The target was a thioesterase domain-containing protein from Eubacteriales.

Target sequence: MDKAQEEKLEQGRRRLSKDAFARLLGIEITGMRPGYASAVMKVTPDLLNGAGVTHGSAVFALADLVFAAASNSHGITALALNVNINFIKATTVGAVLTAVAHEDNLTRKTGIYRLEVRDENGDLVAVAQGLAYRRNH

Starting nanobody, numbered sequentially along the chain: QVQLQESGGGLVQPGGSLRLSCAASGFTFNDYRMSWVRQAPGEGREWVSTIEAKSDGTYYADSVKGRFTIARDNVKNTLYLLMDSLKSDDTAVYYCARIDLNIIPEFYWGQGTQVTVSS

In silico complex, binder last:
Amino acid sequence: MDKAQEEKLEQGRRRLSKDAFARLLGIEITGMRPGYASAVMKVTPDLLNGAGVTHGSAVFALADLVFAAASNSHGITALALNVNINFIKATTVGAVLTAVAHEDNLTRKTGIYRLEVRDENGDLVAVAQGLAYRRNH
Amino acid sequence: QVQLQESGGGLVQPGGSLRLSCAASGFTFNDYRMSWVRQAPGEGREWVSTIEAKSDGTYYADSVKGRFTIARDNVKNTLYLLMDSLKSDDTAVYYCARIDLNIIPEFYWGQGTQVTVSS
């Protein structure tokens, strides 16, 4: 990882530290490079629904964070236009969820990302596709 | 066939203590995390506490943290909930639960045991 890529990771971590919602959920960025991001979230009691299962919105928030980090990794502001998510496996308190975003396509105006969330055993918890709009000048 | 039977409920005064037990049969108890869930009259079910299969993790809802203790005995196939400093808001039917995590979670409950906290 060269110096410029290390600076982007550090910048991404600083931006995450200012994100009150990510802080509320306990999301930590674990990797970032052009078109890629990874993050981890431990499922605390606060992230459960009334039945004791991880809230789908918490899983989505983790996926959305890596999507935002990856789509904004090129020095151009990118905004989410659409995210479609499929929930594959339920989790509960104590689970450790890891999300990754992979860039499938990048144009001047758009980016398409594959988002995956897995538990501590490597089992697929959710899969999503994100479409980003790039505000270049 | 999964069988769960709760016991140990009763009437107590505020500040009192109770110990709930849940006898499990029909499955390999020590392979599953187990939970307590409660339901007050006219309300939906509320998750209370979960313990990992090997007792290597315990978790509590904020409403009971510091007052309730979940425990298990994997030799006797028994789940426990030790309840201290009981409040009127703790009045509910308490269920022992096994929650199987699939695309659609599956819940196995016992009959429940009534806990009533009244002044």
């Amino acid at each position: 990882m060269d110096k410029a890529q290390e600076e982007k990771l550090e910048q991404g971590r600083r931006r995450l530290s200012k994100d009150a919602f990510a802080r509320l959920l306990g999301i930590e960025i674990t990797g970032m490079r052009p078109g890629y991001a990874s993050a981890v979230m431990k499922v605390t009691p606060d992230l459960l629904n009334g039945a004791g299962v991880t809230h789908g919105s918490a899983v989505f928030a983790l996926a959305d964070l890596v999507f935002a980090a990856a789509s904004n990794s090129h020095g151009i502001t990118a905004l989410a236009l659409n995210v479609n998510i499929n929930f594959i496996k339920a989790t509960t308190v104590g689970a450790v969820l890891t999300a990754v975003a992979h860039e499938d396509n990048l144009t001047r105006k758009t980016g398409i990302y594959r988002l995956e969330v897995r538990d501590e055993n490597g089992d697929l918890v959710a899969v999503a596709q994100g479409l980003a709009y790039r505000r270049n000048h | 066939q999964v069988q769960l039977q709760e016991s140990g409920g009763g009437l107590v005064q505020p500040g009192g203590s109770l110990r709930l037990s849940c006898a499990a049969s029909g499955f390999t108890f020590n392979d599953y995390r187990m939970s307590w869930v409660r339901q007050a009259p006219g309300e939906g079910r509320e998750w209370v506490s979960t313990i990992e299969a090997k007792s290597d993790g315990t978790y509590y809802a904020d409403s009971v943290k510091g007052r309730f203790t979940i425990a298990r005995d994997n030799v006797k196939n028994t789940l426990y909930l030790l309840m201290d400093s009981l409040k009127s808001d703790d009045t509910a039917v308490y269920y022992c639960a096994r929650i199987d995590l699939n695309i659609i979670p599956e819940f196995y409950w016992g009959q429940g045991t009534q806990v009533t906290v009244s002044s």

All structures and outcomes came from computing and comparing predicted complexes, and none was measured.

## Variant 1

Thr50Trp+Tyr59Ile changed the binder's CDR2, where Thr50 rested on target Val93 and Tyr59 on target Val93 and Gly94. As a result of these swaps, predicted affinity decreased. The variant could not be placed reliably, so the starting nanobody remained the working design. Tryptophan may have been too bulky, or isoleucine a poor substitute for the flat ring.

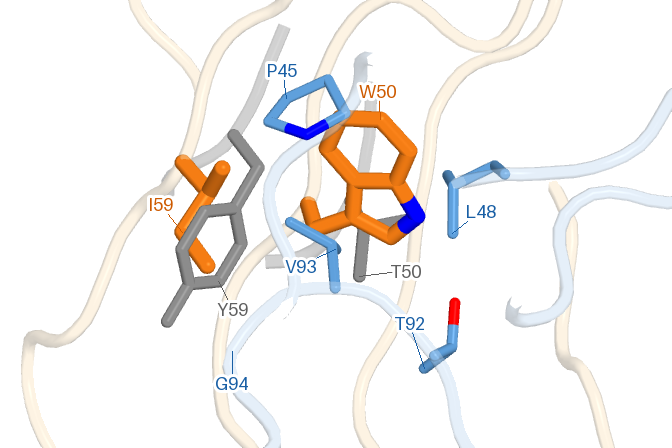
Thr50Trp+Tyr59Ile near target Pro45, Val93 and Gly94, with old side chains gray, new ones orange and target residues blue. The close-ups each come from a single predicted structure, whose polar contacts are dashed; the text goes by what most predictions agree on, which may be fewer bonds.

## Variant 2

Tyr59Ser+Asn102Pro+Phe107Asp replaced the ring over target Val93 and Gly94, a CDR3 residue hydrogen-bonded backbone to backbone with target Ala90, and the ring against target Ala51 and Val53. Predicted binding went down sharply. No dependable pose emerged, but proline lacks a backbone NH, and small polar groups probably covered those nonpolar patches poorly.

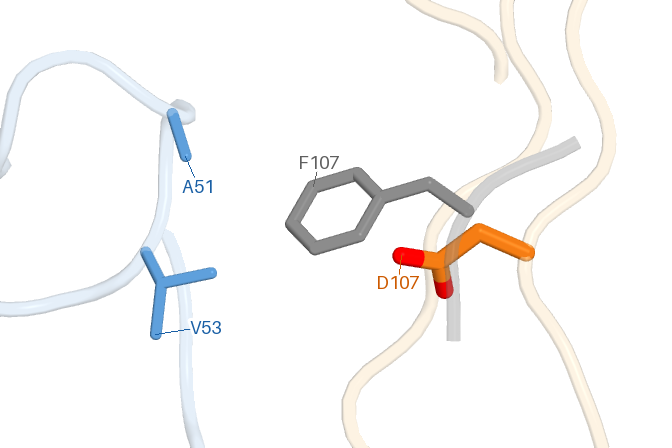
Phe107Asp, overlaid on the working design's pose, beside target Ala51 and Val53.

## Variant 3

Leu101Met+Asn102Ile altered the leucine lying along target Ala90, Thr91 and Thr92, and its neighbour bonded to Ala90. With this pair, the modelled complex seemed much more loosely bound. Its geometry was uncertain, though branched isoleucine may have disturbed the loop's backbone.

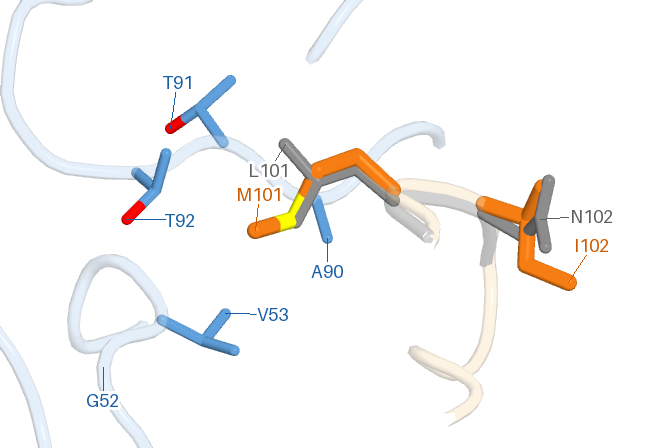
Leu101Met+Asn102Ile near target Ala90, Thr91 and Thr92.

## Variant 4

Arg33Lys+Tyr59Leu+Asn102Met changed CDR1's contact with target Thr92, the ring over target Val93 and Gly94, and the partner of target Ala90. This form of the binder was predicted to grip far less tightly. Its contacts could not be established, leaving the cause open.

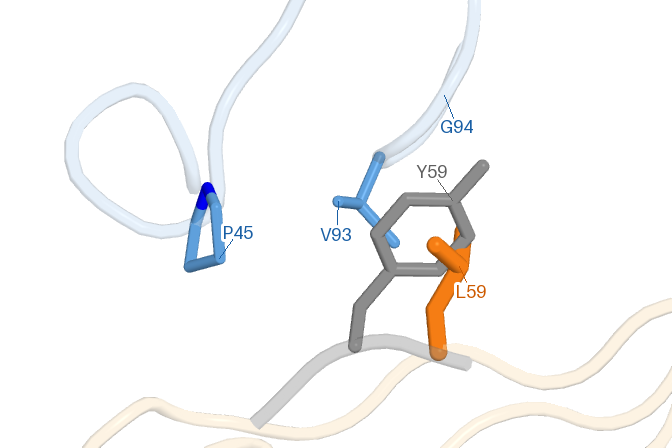
Tyr59Leu beside target Pro45, Val93 and Gly94.

## Variant 5

Asn102Phe+Phe107Ile replaced the CDR3 residues bonded to target Ala90 and seated against target Ala51 and Val53, respectively. As a result, computed affinity decreased. There was no trustworthy pose, but isoleucine may have covered less surface than the ring it replaced.

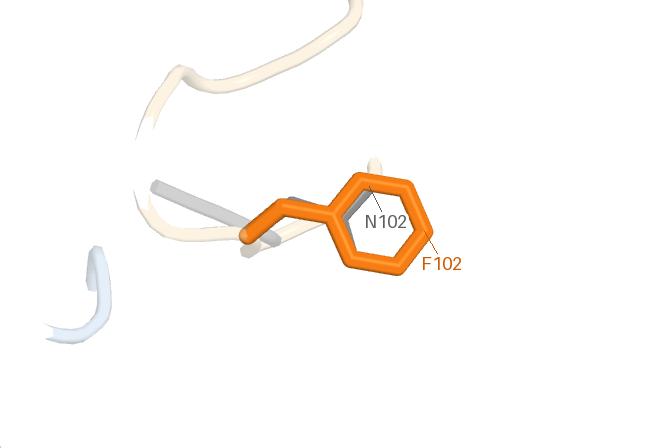
Asn102Phe, with no target residue close enough to draw.

## Variant 6

Arg33His+Asn102Tyr put rings in place of the arginine against target Thr92 and the asparagine bonded to target Ala90. Binding was predicted to go down. The binder's placement was too uncertain to implicate either swap.

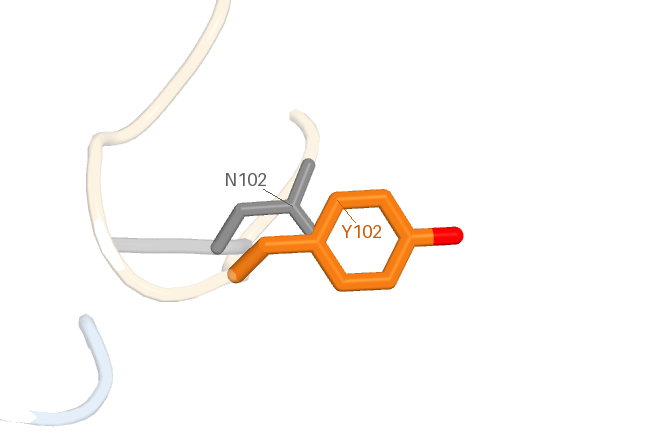
Asn102Tyr, with no target residue within drawing range.

## Variant 7

Ile99Leu+Asn102Arg changed a CDR3 isoleucine that grazed target Ala51 and Val53, along with the backbone partner of target Ala90. With these swaps, the modelled complex seemed more loosely bound. No reliable contacts were available to explain why.

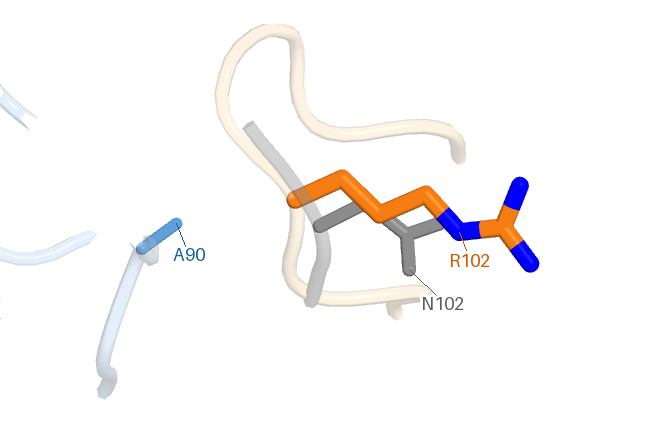
Asn102Arg near target Ala90.

## Variant 8

Tyr59Gln+Leu101Ala+Asn102Ser shrank the side chain over target Val93 and Gly94 and two residues along target Ala90 to Thr92. This form was expected to grip much less tightly. Its pose was unresolved, although trimming leucine and tyrosine plausibly removed useful packing.

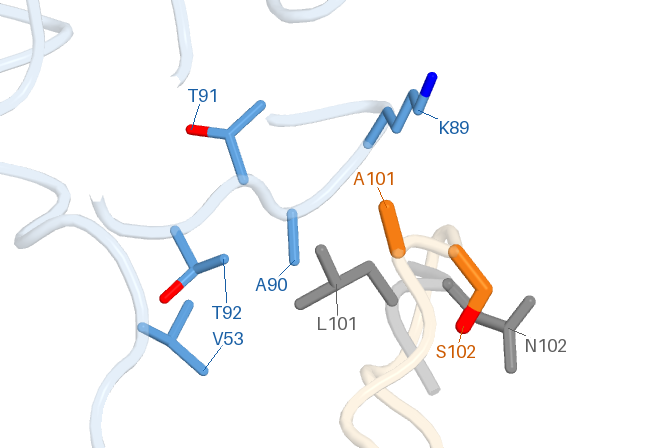
Leu101Ala+Asn102Ser near target Lys89, Ala90, Thr91 and Thr92.

## Variant 9

Arg33Lys+Tyr59Arg+Asn102Thr altered the contacts with target Thr92, the Val93 and Gly94 patch, and Ala90, respectively. As a result, predicted affinity decreased steeply, and the starting sequence was still the working design. Without a credible pose, the loss could not be traced to any one swap.

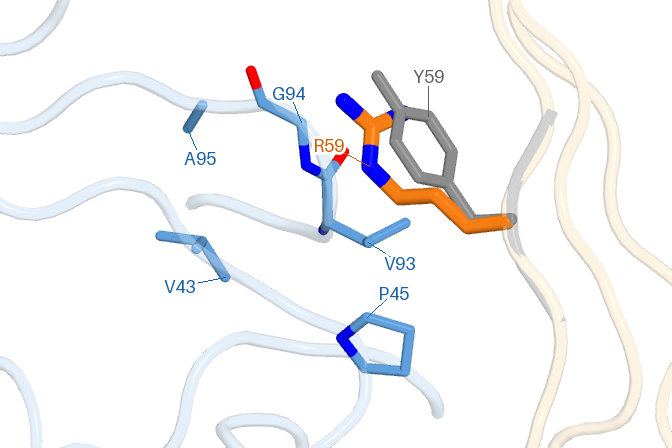
Tyr59Arg, overlaid on the working design's pose, near target Pro45, Val93 and Gly94.

## Variant 10

Arg33His+Glu52Arg+Ile103Val changed the arginine against target Thr92, a CDR2 glutamate that only brushed target Val93 and Gly94, and the CDR3 isoleucine against target Ile88. Predicted binding went up greatly, and this became the working design.

Binder Arg52 formed a salt bridge with target Glu120, hydrogen-bonded to the Val93 backbone and lay against Gly94. Binder His33 kept the contact with target Thr92, while Val103 only skimmed target Phe87 and Ile88. Replacing a negative charge with a positive one near Glu120 was a likely contributor, though no swap was tested alone.

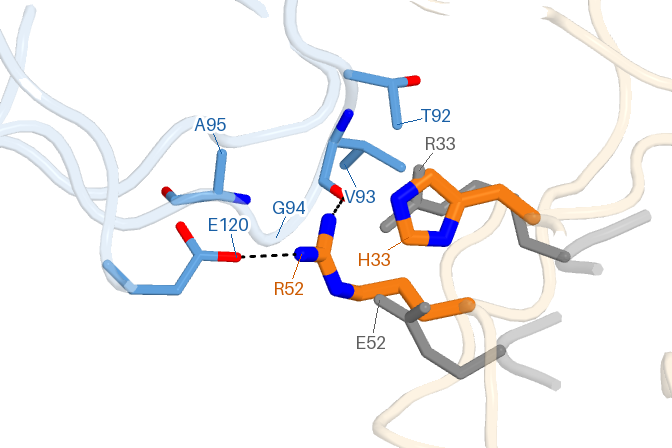
Arg33His+Glu52Arg near target Thr92, Val93, Gly94 and Glu120.

## Variant 11

Thr50Ile+Arg52Met+Val103Tyr replaced the threonine on target Val93, the arginine paired with target Glu120, and the valine skimming target Phe87 and Ile88. With these swaps, the modelled complex seemed far more loosely bound.

Binder Tyr103 settled against target Ile88, but Ile50 and Met52 only grazed target Thr92 and Val93. Binder His33 lost target Thr92, and Tyr59 lost target Gly94. Methionine could not reproduce arginine's polar bonds, which probably helped loosen CDR2.

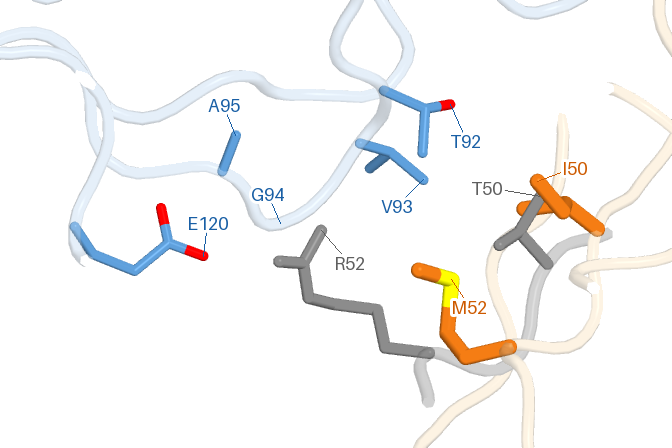
Thr50Ile+Arg52Met near target Thr92, Val93 and Glu120.

## Variant 12

His33Asn+Tyr59Thr+Asn102Ala put smaller residues at the contacts with target Thr92, the Val93 and Gly94 patch, and Ala90. This form was predicted to grip far less tightly. It could not be positioned with confidence despite retaining Arg52, suggesting that the arginine needed support from surrounding contacts.

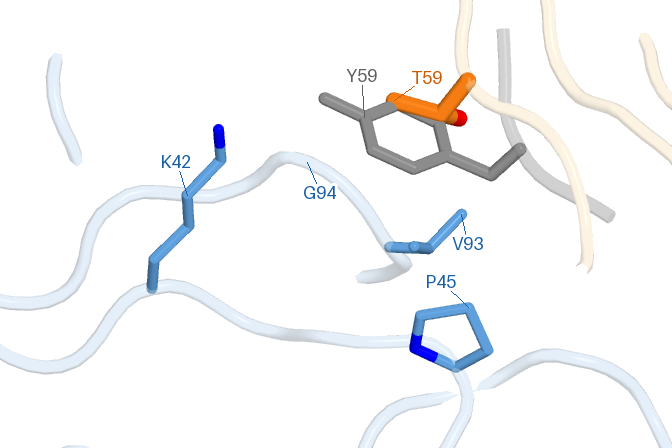
Tyr59Thr near target Lys42, Pro45, Val93 and Gly94.

## Variant 13

Tyr59Asp+Phe107Leu removed the rings covering target Val93 and Gly94 and target Ala51 and Val53. As a result, computed affinity decreased substantially. The new contacts were indeterminate, but lost aromatic packing was a plausible cause.

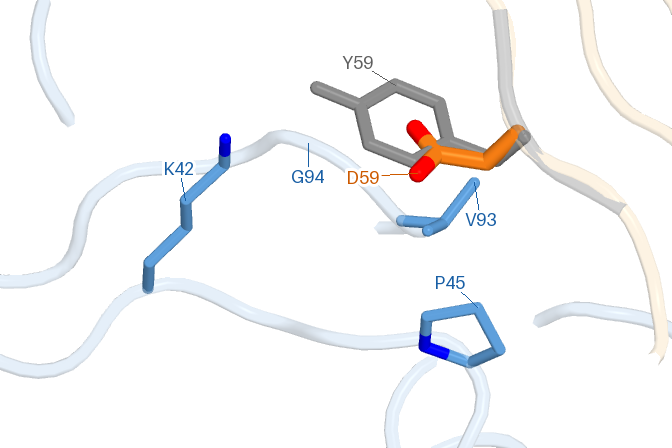
Tyr59Asp near target Lys42, Pro45, Val93 and Gly94.

## Variant 14

Arg52Tyr+Leu101Asn replaced the arginine engaging target Val93, Gly94 and Glu120, and the leucine along target Ala90 to Thr92. Predicted binding went down a long way.

Binder Tyr52 lay along target Thr92 to Gly94 and hydrogen-bonded to the Val93 and Ala95 backbones, but made no salt bridge. Binder Asn101 met target Lys89 instead, and Val37 gained target Ala51, while His33 left target Thr92 and Asn102 lost its bond to target Ala90. The added contacts apparently could not offset the lost charge pair and leucine packing.

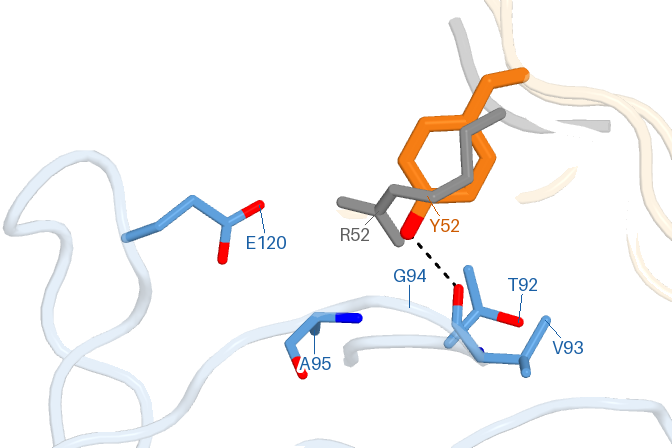
Arg52Tyr near target Val93, Ala95 and Glu120.

## Variant 15

Asn102Arg+Ile104Pro changed the backbone partner of target Ala90 and a CDR3 isoleucine with no lasting target contact. With this pair, the modelled complex seemed more tightly bound, and it became the working design.

Binder Arg102 only brushed target Ala90, and Pro104 made no consistent contact. However, binder Leu101 took over the backbone bond to Ala90 and Val103 settled onto target Phe87 and Ile88, while Pro105 left Ala90. Proline restricts the backbone and may have favored a better-fitting loop. Asn102Arg had also appeared in variant 7, so the gain probably depended on its companion swap or the changed background.

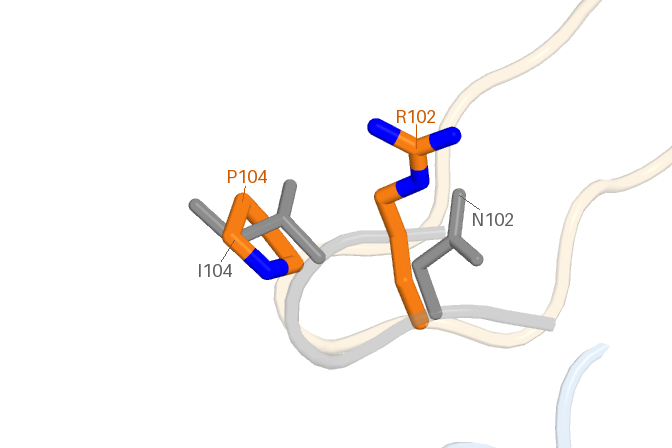
Asn102Arg+Ile104Pro, with no target residue near enough to show.

## Variant 16

Tyr59Glu+Phe107Tyr altered the rings on target Val93 and Gly94 and on target Ala51 and Val53. This form was predicted to grip much less tightly.

Binder Glu59 gained a salt bridge with target Lys42 and kept Val93, but lost Gly94. Binder Tyr107 held target Ala51 but lost Val53. The new charge pair seemingly counted for less than the packing, and the added hydroxyl may have suited that nonpolar patch poorly.

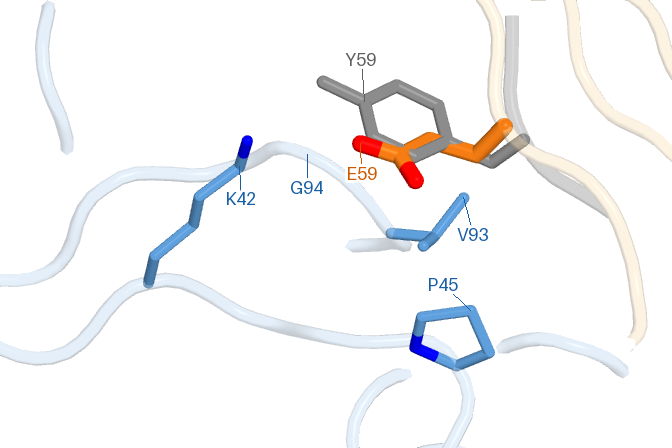
Tyr59Glu near target Lys42, Val93 and Gly94.

## Variant 17

Arg102Phe+Pro105Phe replaced the arginine brushing target Ala90 and the proline against target Val53. As a result, predicted affinity decreased.

Binder Phe102 grazed target Ile88, and Phe105 rested on target Ala90. Binder Val37 and Ile99 gained target Ala51 and Thr92, respectively, but Leu101 lost target Thr91 and Thr92, and Val103 lost target Lys89. The bulky rings probably shifted CDR3 into a poorer fit.

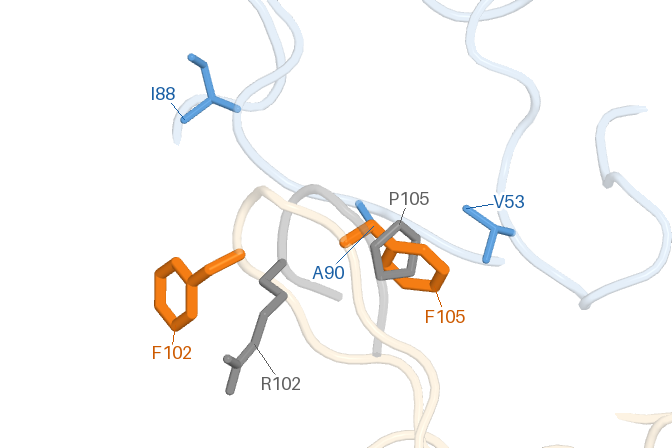
Arg102Phe+Pro105Phe near target Val53, Ile88 and Ala90.

## Variant 18

Ala53Pro+Gly57Ala+Arg102Gly changed two CDR2 residues without stable target contacts and the arginine lightly touching target Ala90. Binding was predicted to go down sharply.

Binder Pro53 and Ala57 still made no regular contact, and Gly102 skimmed target Ile88 to Ala90. Binder Pro105 regained target Ala90, but Leu101 lost its backbone bond there. Glycine may have made CDR3 too flexible, or the other swaps may have distorted CDR2.

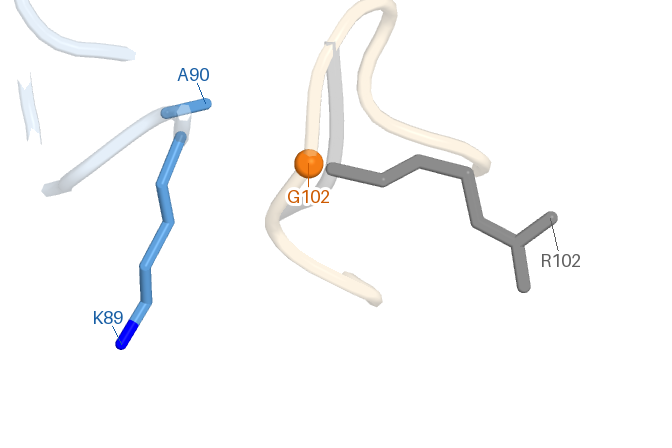
Arg102Gly near target Lys89 and Ala90.

## What the predictions favored

The best design was variant 15, carrying Arg33His+Glu52Arg+Asn102Arg+Ile103Val+Ile104Pro. It was predicted to bind far better than the starting nanobody, with moderate confidence in its interface.

Final sequence: QVQLQESGGGLVQPGGSLRLSCAASGFTFNDYHMSWVRQAPGEGREWVSTIRAKSDGTYYADSVKGRFTIARDNVKNTLYLLMDSLKSDDTAVYYCARIDLRVPPEFYWGQGTQVTVSS

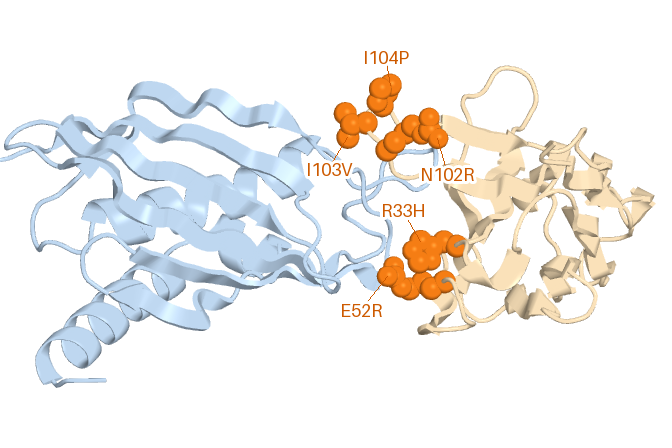
The final complex, with the target pale blue, the binder pale orange and side chains that differ from the start as orange spheres.

In the binder's CDR2, the predictions favored a long, positive arginine at 52 reaching target Glu120, with small Thr50 and aromatic Tyr59 against target Val93. Nearby, binder His33 met target Thr92. Framework Trp47, never varied, covered target Pro45, Leu48 and Gly52 and made a backbone bond to Gly50.

In CDR3, they favored nonpolar side chains: Leu101 along target Ala90 to Thr92, Val103 on target Phe87 to Lys89, and Ile99, Pro105 and Phe107 around target Val53. Binder Arg102 and Pro104 seemed to matter through loop shape, accompanying a backbone bond from Leu101 to target Ala90.

The predictions disfavored variants that removed the charge at 52, replaced Tyr59, Leu101 or Phe107, enlarged 50 or 105, or put glycine at 102, even when new polar contacts appeared. Every swap came with others, so these position-by-position preferences remained inferences.